Side-chain substitutions in a nanobody against a HigA antitoxin

The site on this target mixes leucines and aromatic rings with acidic side chains and exposed loop backbone. A binder has to cover the nonpolar surface without leaving the neighboring polar groups stripped of water and unpaired. The target is a HigA family addiction module antidote protein from Acetobacter orientalis.

Target sequence: MLSNPRPTSTLTRHHHNPTHPGTLLREDVLPAYGATEANVAAQLGIKAQTLAGILAARQPVTPAIAARLGILFGNGPALWLGLQAQYDRVQYTQATD

Starting nanobody: DVQLVESGGGVVQPGGSLRLSCVASGYINSLAVMGWYRQAPGKEREKVAHIFLAGNINYADSAKGRFTISRDESKNTVYLQMNSLRPEDTAAYYCRAINLGRRGRYWGQGTLVTVSS

Co-folded model of the target and the binder:
């Protein structure tokens, strides 16, 4: 089949729809990293249940976890904290509206 | 707005070597992961290797022991050294980058590797 979906995903960028950092981990980072969730949780020094909650966007990336993510992947904590803060700001706005 | 440019593909005999390069440019401050995928004719695109900023590396089983991924941070370039090439390594090879700050997933245009007698 020659149909190749064109990129149509660039039509809207909403700053009020930020991705939870756990979604980024689940969909992009961990598949590239290649370790099991249990192994990643161990490397982060957290319970597997805590990591599962983060990956499901049910639990936040705390400052301690952000620091560990920044070390594990090498990009530092600030990006993880920023993603969580932006996610939290939008959730607060939607809840109060 | 990351651009990825691959080079280094070509035609080699079985047992030969090639070195692929992928240069990243544009908004690259938040790139955490770069790597290589390949797609052989009639097959789905598959992971070959990834490298993280921290130096963590993951290889697909088909690449282990024959391929080496490396990075030159000063040039924002990732390499794939491919040794002991086999006809089944024939594919279009694609560079991929993941930008965590914008949650961007970027692909290059691909470079063709053909391994044949």
């Amino acid at each position: 089949m020659l149909s190749n979906p064109r990129p149509t995903s660039t039509l809207t960028r909403h700053h009020h729809n930020p991705t939870h950092p756990g979604t980024l981990l689940r969909e992009d980072v961990l598949p590239a990293y290649g370790a099991t969730e249990a192994n990643v949780a161990a490397q982060l020094g957290i319970k597997a249940q805590t990591l599962a909650g983060i990956l499901a966007a049910r639990q936040p990336v705390t400052p301690a976890i952000a620091a560990r993510l920044g070390i594990l992947f090498g990009n530092g904590p600030a990006l993880w904290l920023g993603l969580q803060a932006q996610y939290d700001r939008v959730q607060y706005t939607q809840a109060t509206d | 707005d990351v651009q990825l440019v691959e080079s280094g593909g070509g035609v080699v005999q079985p047992g030969g070597s090639l070195r692929l390069s992928c240069v990243a440019s544009g908004y690259i401050n938040s790139l955490a992961v770069m790597g290589w995928y390949r797609q052989a004719p009639g097959k789905e695109r598959e992971k070959v290797a990834h490298i993280f900023l921290a130096g963590n590396i993951n290889y697909a089983d088909s690449a282990k022991g024959r391929f080496t991924i490396s990075r030159d941070e000063s040039k924002n370039t990732v390499y794939l050294q491919m040794n002991s090439l086999r006809p089944e390594d024939t594919a279009a090879y694609y560079c991929r980058a993941i930008n965590l700050g914008r949650r961007g997933r970027y692909w290059g245009q691909g470079t063709l590797v053909t391994v044949s007698s």

All structures and affinity changes described here are computed estimates that no experiment has tested. Numbering runs sequentially along each chain, without an antibody scheme. Each variant is compared with the parent sequence, the best design up to that point, and substitutions always refer to the binder.

In the starting model, the binder's CDR2 loop lies against target V29, A32, Y33 and the stretch from F73 to N75. CDR3 brings L100 to a nonpolar patch that includes target L24, L79 and W80, and two arginines to target E27 and D28.

V33P+F52R+R103H is expected to reduce affinity. In the parent, binder V33 only grazes target A32, but F52 rests against target V29, A32, Y33 and F73, while R103 hydrogen-bonds to target T19 and forms salt bridges with E27 and D28. The variant has no reliable pose. Putting a charge among nonpolar groups and removing the salt bridges are both plausible costs, but they cannot be separated.

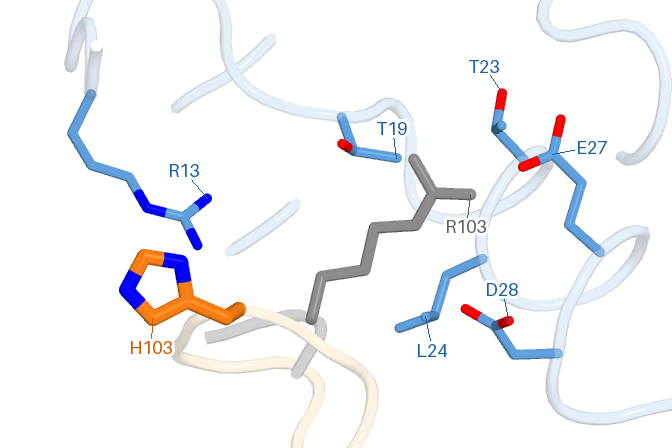
R103H laid onto the parent's pose near target T19, E27 and D28, with the old side chain gray, the new one orange and target residues blue. Dashes in these pictures mark polar contacts in a single prediction; the description keeps to bonds found in a majority of the models.

N56A leaves predicted affinity about the same, and the parent stays. Alanine touches target Y33 as asparagine does, which suggests the amide is dispensable. Elsewhere, binder R103 loses its hydrogen bond to target T19 without evident cost.

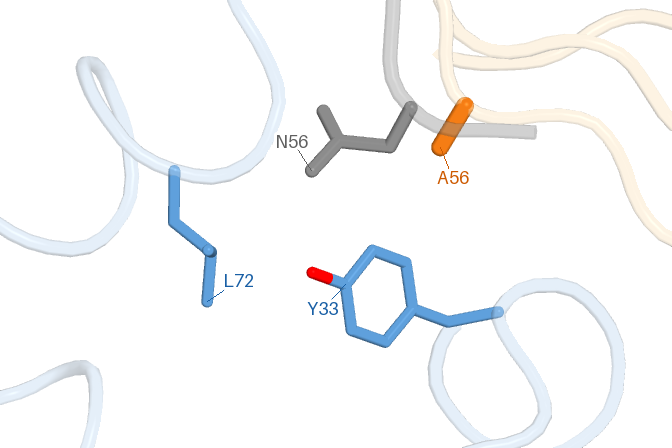
N56A beside target Y33 and L72.

For L53I+A54G+N58K, the expectation is lower affinity. Parent L53 lies on target G74 and N75, A54 makes a backbone hydrogen bond with target F73, and N58 touches target Y33. Changing all three alters much of the CDR2 surface, and with no dependable pose the cause remains open.

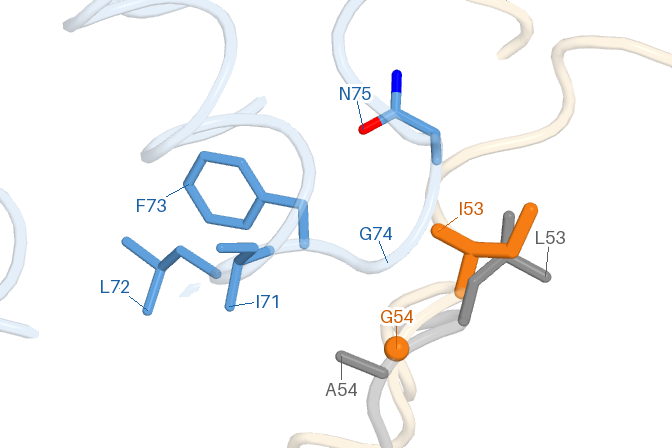
A54G and L53I laid onto the parent's pose along target I71 to N75.

A54G alone is expected to make little difference to affinity and is not adopted. Its hydrogen bond and packing with target F73 give way to a faint touch on G74. Binder L53 also leaves target G74, and R103 loses its bond to T19. The contacts do not explain why these losses are tolerated, but glycine alone seems unlikely to account for the preceding result.

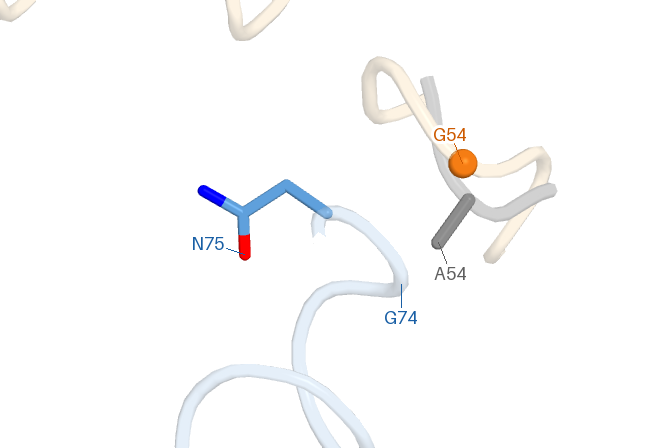
A54G near target G74 and N75, with the old binder laid onto the new pose.

A54L is expected to reduce affinity. Alanine sits close enough to target F73 for their backbones to pair, and the leucine variant cannot be placed with confidence. A branched side chain may be too bulky for such a close approach.

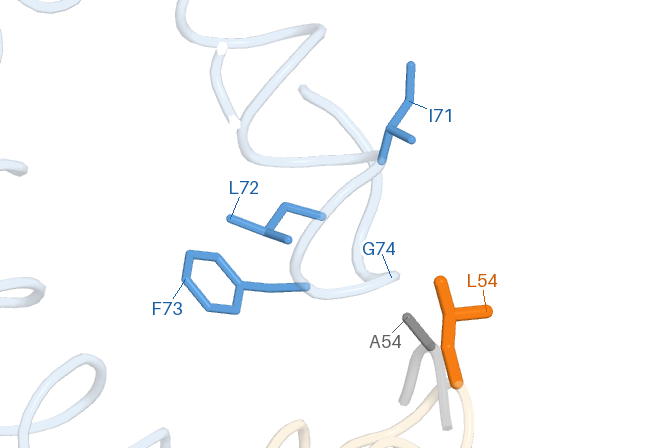
A54L beside target I71, L72, F73 and G74.

With S30Y+R103N+R105L, predicted affinity falls. Binder S30 has no steady contact to lose, whereas both arginines pair with target D28 and R103 also reaches E27. Neutral replacements cannot keep those salt bridges, a possible explanation, although the pose is uncertain and the new tyrosine could contribute.

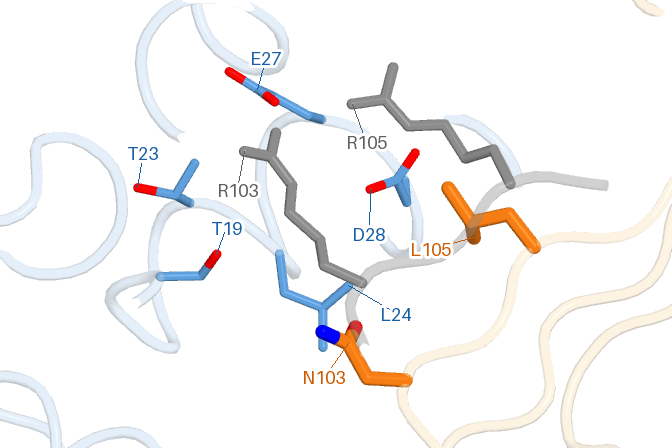
R103N and R105L near target T19, E27 and D28.

N58A is also expected to reduce affinity, and it yields no trustworthy pose. Binder N58, like N56, rests on target Y33, yet only position 56 tolerates alanine. The size or polar amide of N58 may matter in a way that this simple contact does not reveal.

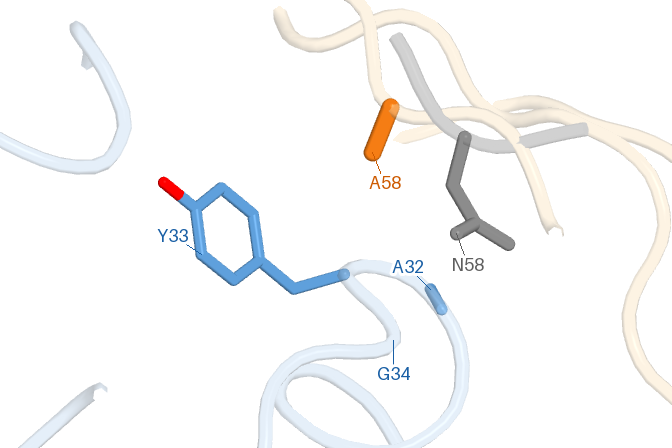
N58A near target A32, Y33 and G34.

Lower affinity is predicted for I98N. Binder I98 lies against target D28, so an amide might seem a suitable partner, but the variant has no well-defined binding mode. Target L24 is nearby, and the position may need nonpolar bulk more than a hydrogen-bonding group.

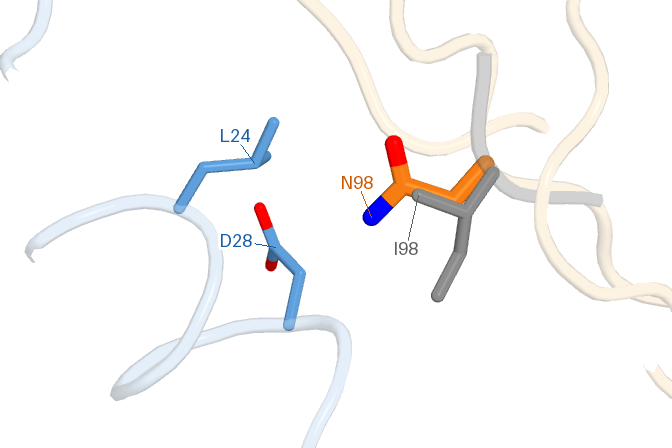
I98N laid onto the parent's pose near target L24 and D28.

A54M is expected to reduce affinity. Methionine is more flexible than leucine, yet it too leaves the pose unresolved where alanine fits against target F73. This supports the inference that room at position 54 is limited.

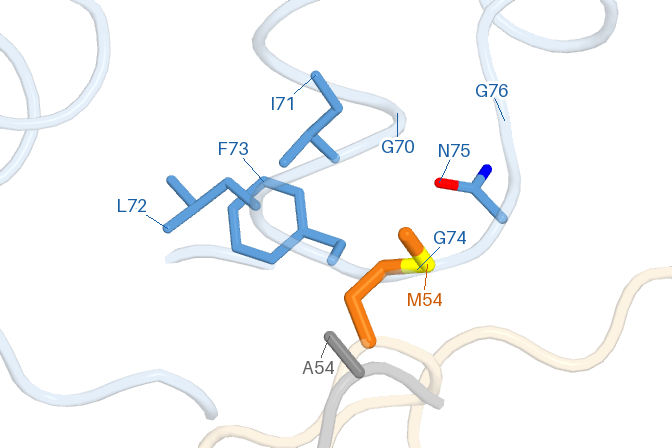
A54M laid onto the parent's pose along target G70 to G76.

The combination N56W+R103W+R105Y lowers predicted affinity. Large rings replace a small contact with target Y33 and both arginines facing target D28. No convincing pose emerges, so crowding and lost charge pairing are both candidate causes.

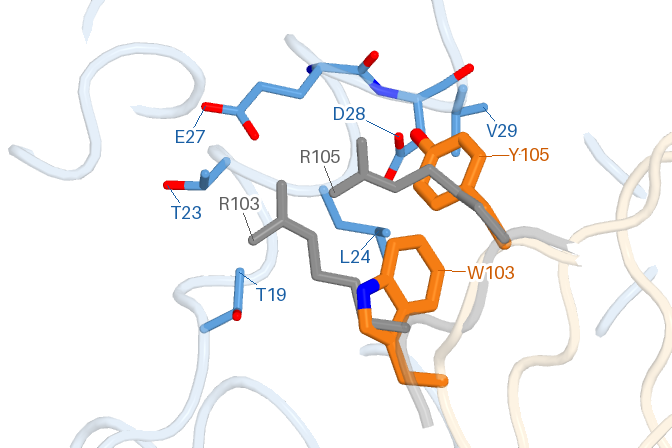
R103W and R105Y laid onto the parent's pose near target L24, E27 and D28.

F52M is expected to reduce affinity. The binder's phenylalanine spans target V29, A32, Y33 and F73, while the methionine variant has no secure placement. Since both residues are nonpolar, the flat, rigid shape of the ring probably matters.

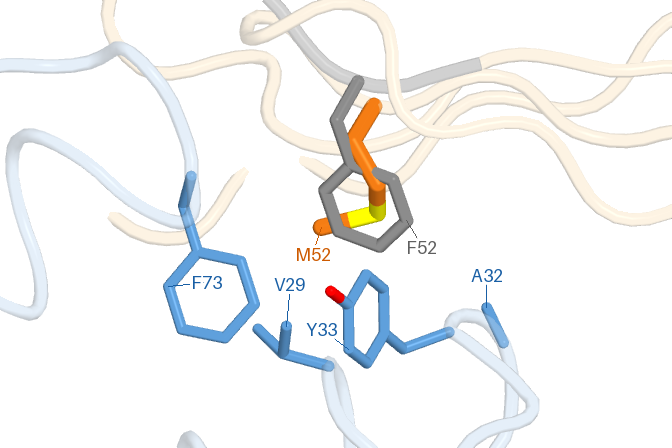
F52M among target V29, A32, Y33 and F73.

L53P is expected to enhance affinity greatly and becomes the parent sequence. Proline keeps leucine's contact with target G74 but releases N75, which now touches binder L31 and L100 and hydrogen-bonds to the L100 backbone. Meanwhile, L100 leaves target W80, and binder R103 loses its contact with target L24 and salt bridge with E27. This mixed exchange does not clearly explain so large a gain. Proline restricts backbone rotation and may hold CDR2 in a favorable shape.

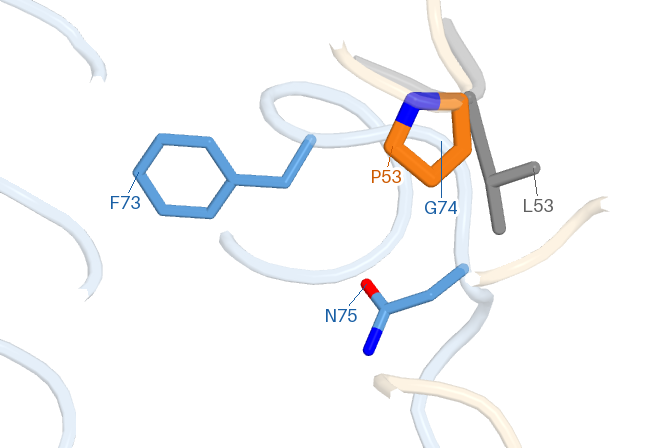
L53P beside target F73, G74 and N75.

On this new parent, N58E is expected to reduce affinity sharply. Asparagine's contact with target Y33 is replaced by a pose too uncertain to read. A longer, charged group may fit poorly here, and given the alanine result, the loss of asparagine itself may be part of the cost.

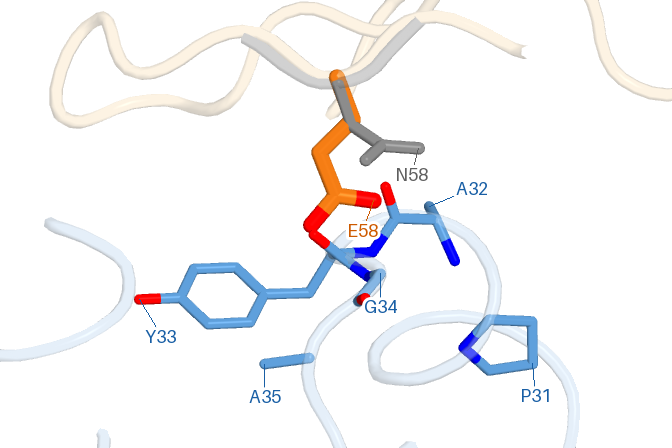
N58E laid onto the parent's pose along target P31 to A35.

Predicted affinity is essentially unchanged by N56Q, so the parent is kept. Glutamine preserves the contact with target Y33, while binder R103 again loses its hydrogen bond to target T19. Position 56 appears to accept modest changes in length.

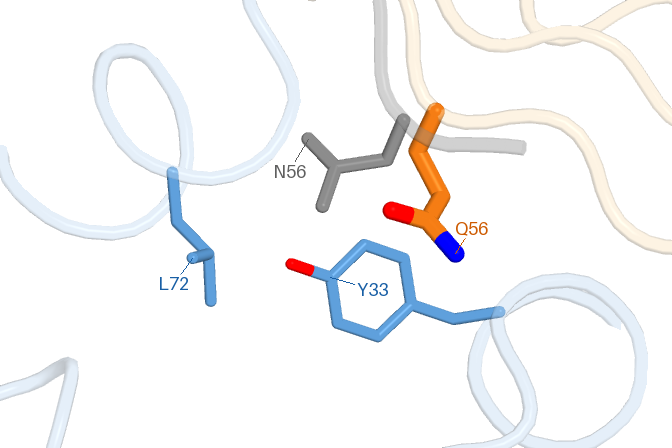
N56Q beside target Y33 and L72.

N29A+A32L+A54S+N56A is expected to enhance affinity, and all four substitutions carry forward. Binder position 29 has no steady contact before or after, and position 56 still touches target Y33. Binder L32 reaches target V29, N75 and W80, where alanine made no lasting contact. S54 keeps the backbone bond and packing with target F73 and adds a hydrogen bond to the backbone of L72, a job suited to a small hydroxyl side chain.

Elsewhere, binder S30 meets target L79, V33 settles on target A32, and L100 regains target W80, while L31 and L100 let go of target N75. The new leucine and serine are plausible sources of the gain, but neither is tested alone.

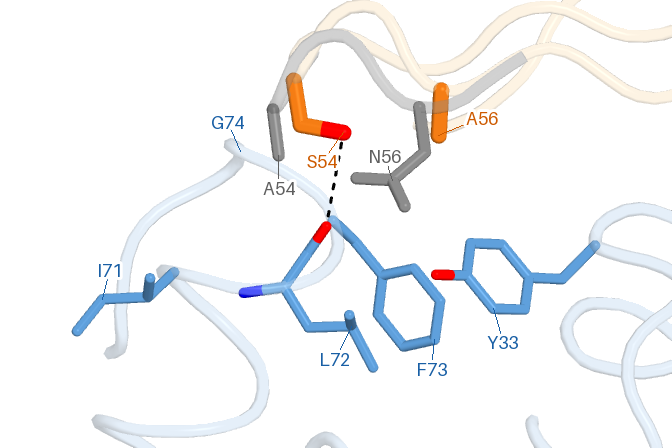
A54S and N56A near target Y33, L72 and F73.

L31I+I98F+R103Q raises predicted affinity and becomes the parent sequence. Binder position 31 has no steady contact with either side chain. F98 extends isoleucine's contact with target D28 to L24 and V29, consistent with a preference for nonpolar bulk. R103, which in the parent leans on target T19 and L24, becomes a glutamine that hydrogen-bonds to T19 and touches L24 and L83. Binder S30 loses target L79. The gain belongs to the set, but it shows that position 103 need not be charged in this background.

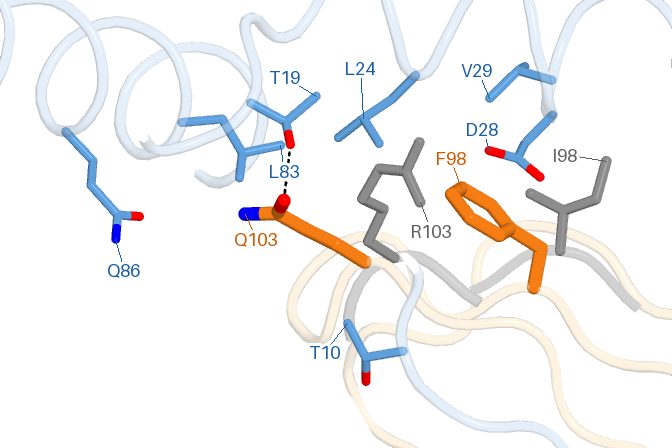
R103Q and I98F near target T19, L24, D28, V29 and L83.

P53Q+S54F+Q103H is expected to reduce affinity severely. It removes the proline on target G74, the serine bonded to target L72 and the glutamine bonded to target T19, and no credible pose remains. Phenylalanine fits the pattern of bulky residues faring poorly at position 54, though any of the three could contribute.

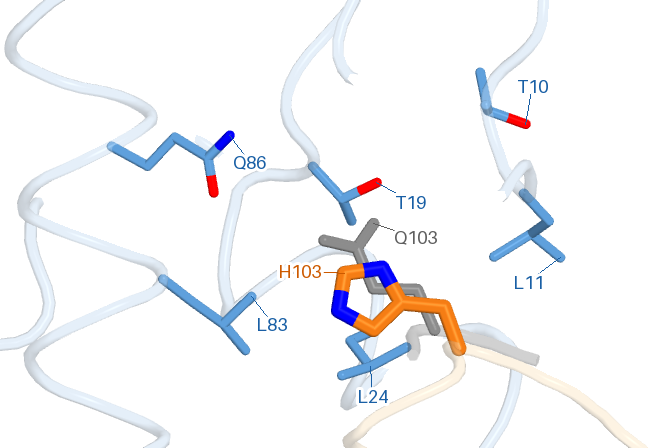
Q103H near target T19, L24 and L83.

The best design overall carries N29A+L31I+A32L+L53P+A54S+N56A+I98F+R103Q. It has a confidently modeled interface and is expected to bind far more strongly than the start.

Final nanobody: DVQLVESGGGVVQPGGSLRLSCVASGYIASILVMGWYRQAPGKEREKVAHIFPSGAINYADSAKGRFTISRDESKNTVYLQMNSLRPEDTAAYYCRAFNLGRQGRYWGQGTLVTVSS

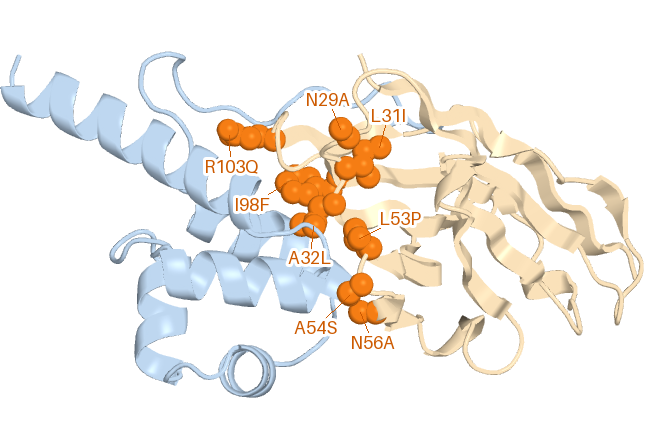
The final complex, with the target pale blue, the binder pale orange and side chains that differ from the start as orange spheres.

For this target, the predictions favor broad nonpolar coverage with polar partners at its edges. Binder F52 supplies an aromatic ring against target V29, A32, Y33 and F73, while binder L32, F98 and L100 together cover target L24, V29, L79, W80 and L83. Proline at binder position 53 gives the only gain traced to a single substitution. Position 54 suits a small residue, with serine able to bond to the target backbone. Position 58 is best left as asparagine, whereas 56 accepts alanine or glutamine. At the edges, binder Q103 bonds to target T19, R96 and R105 pair with target D28, and the backbone of framework W107 bonds to target T8.

The predictions argue against bulk at binder position 54, methionine in place of F52, a shortened or acidic residue at 58, and asparagine at 98. Replacing R103 and R105 together also fares poorly, though this is seen only alongside other substitutions.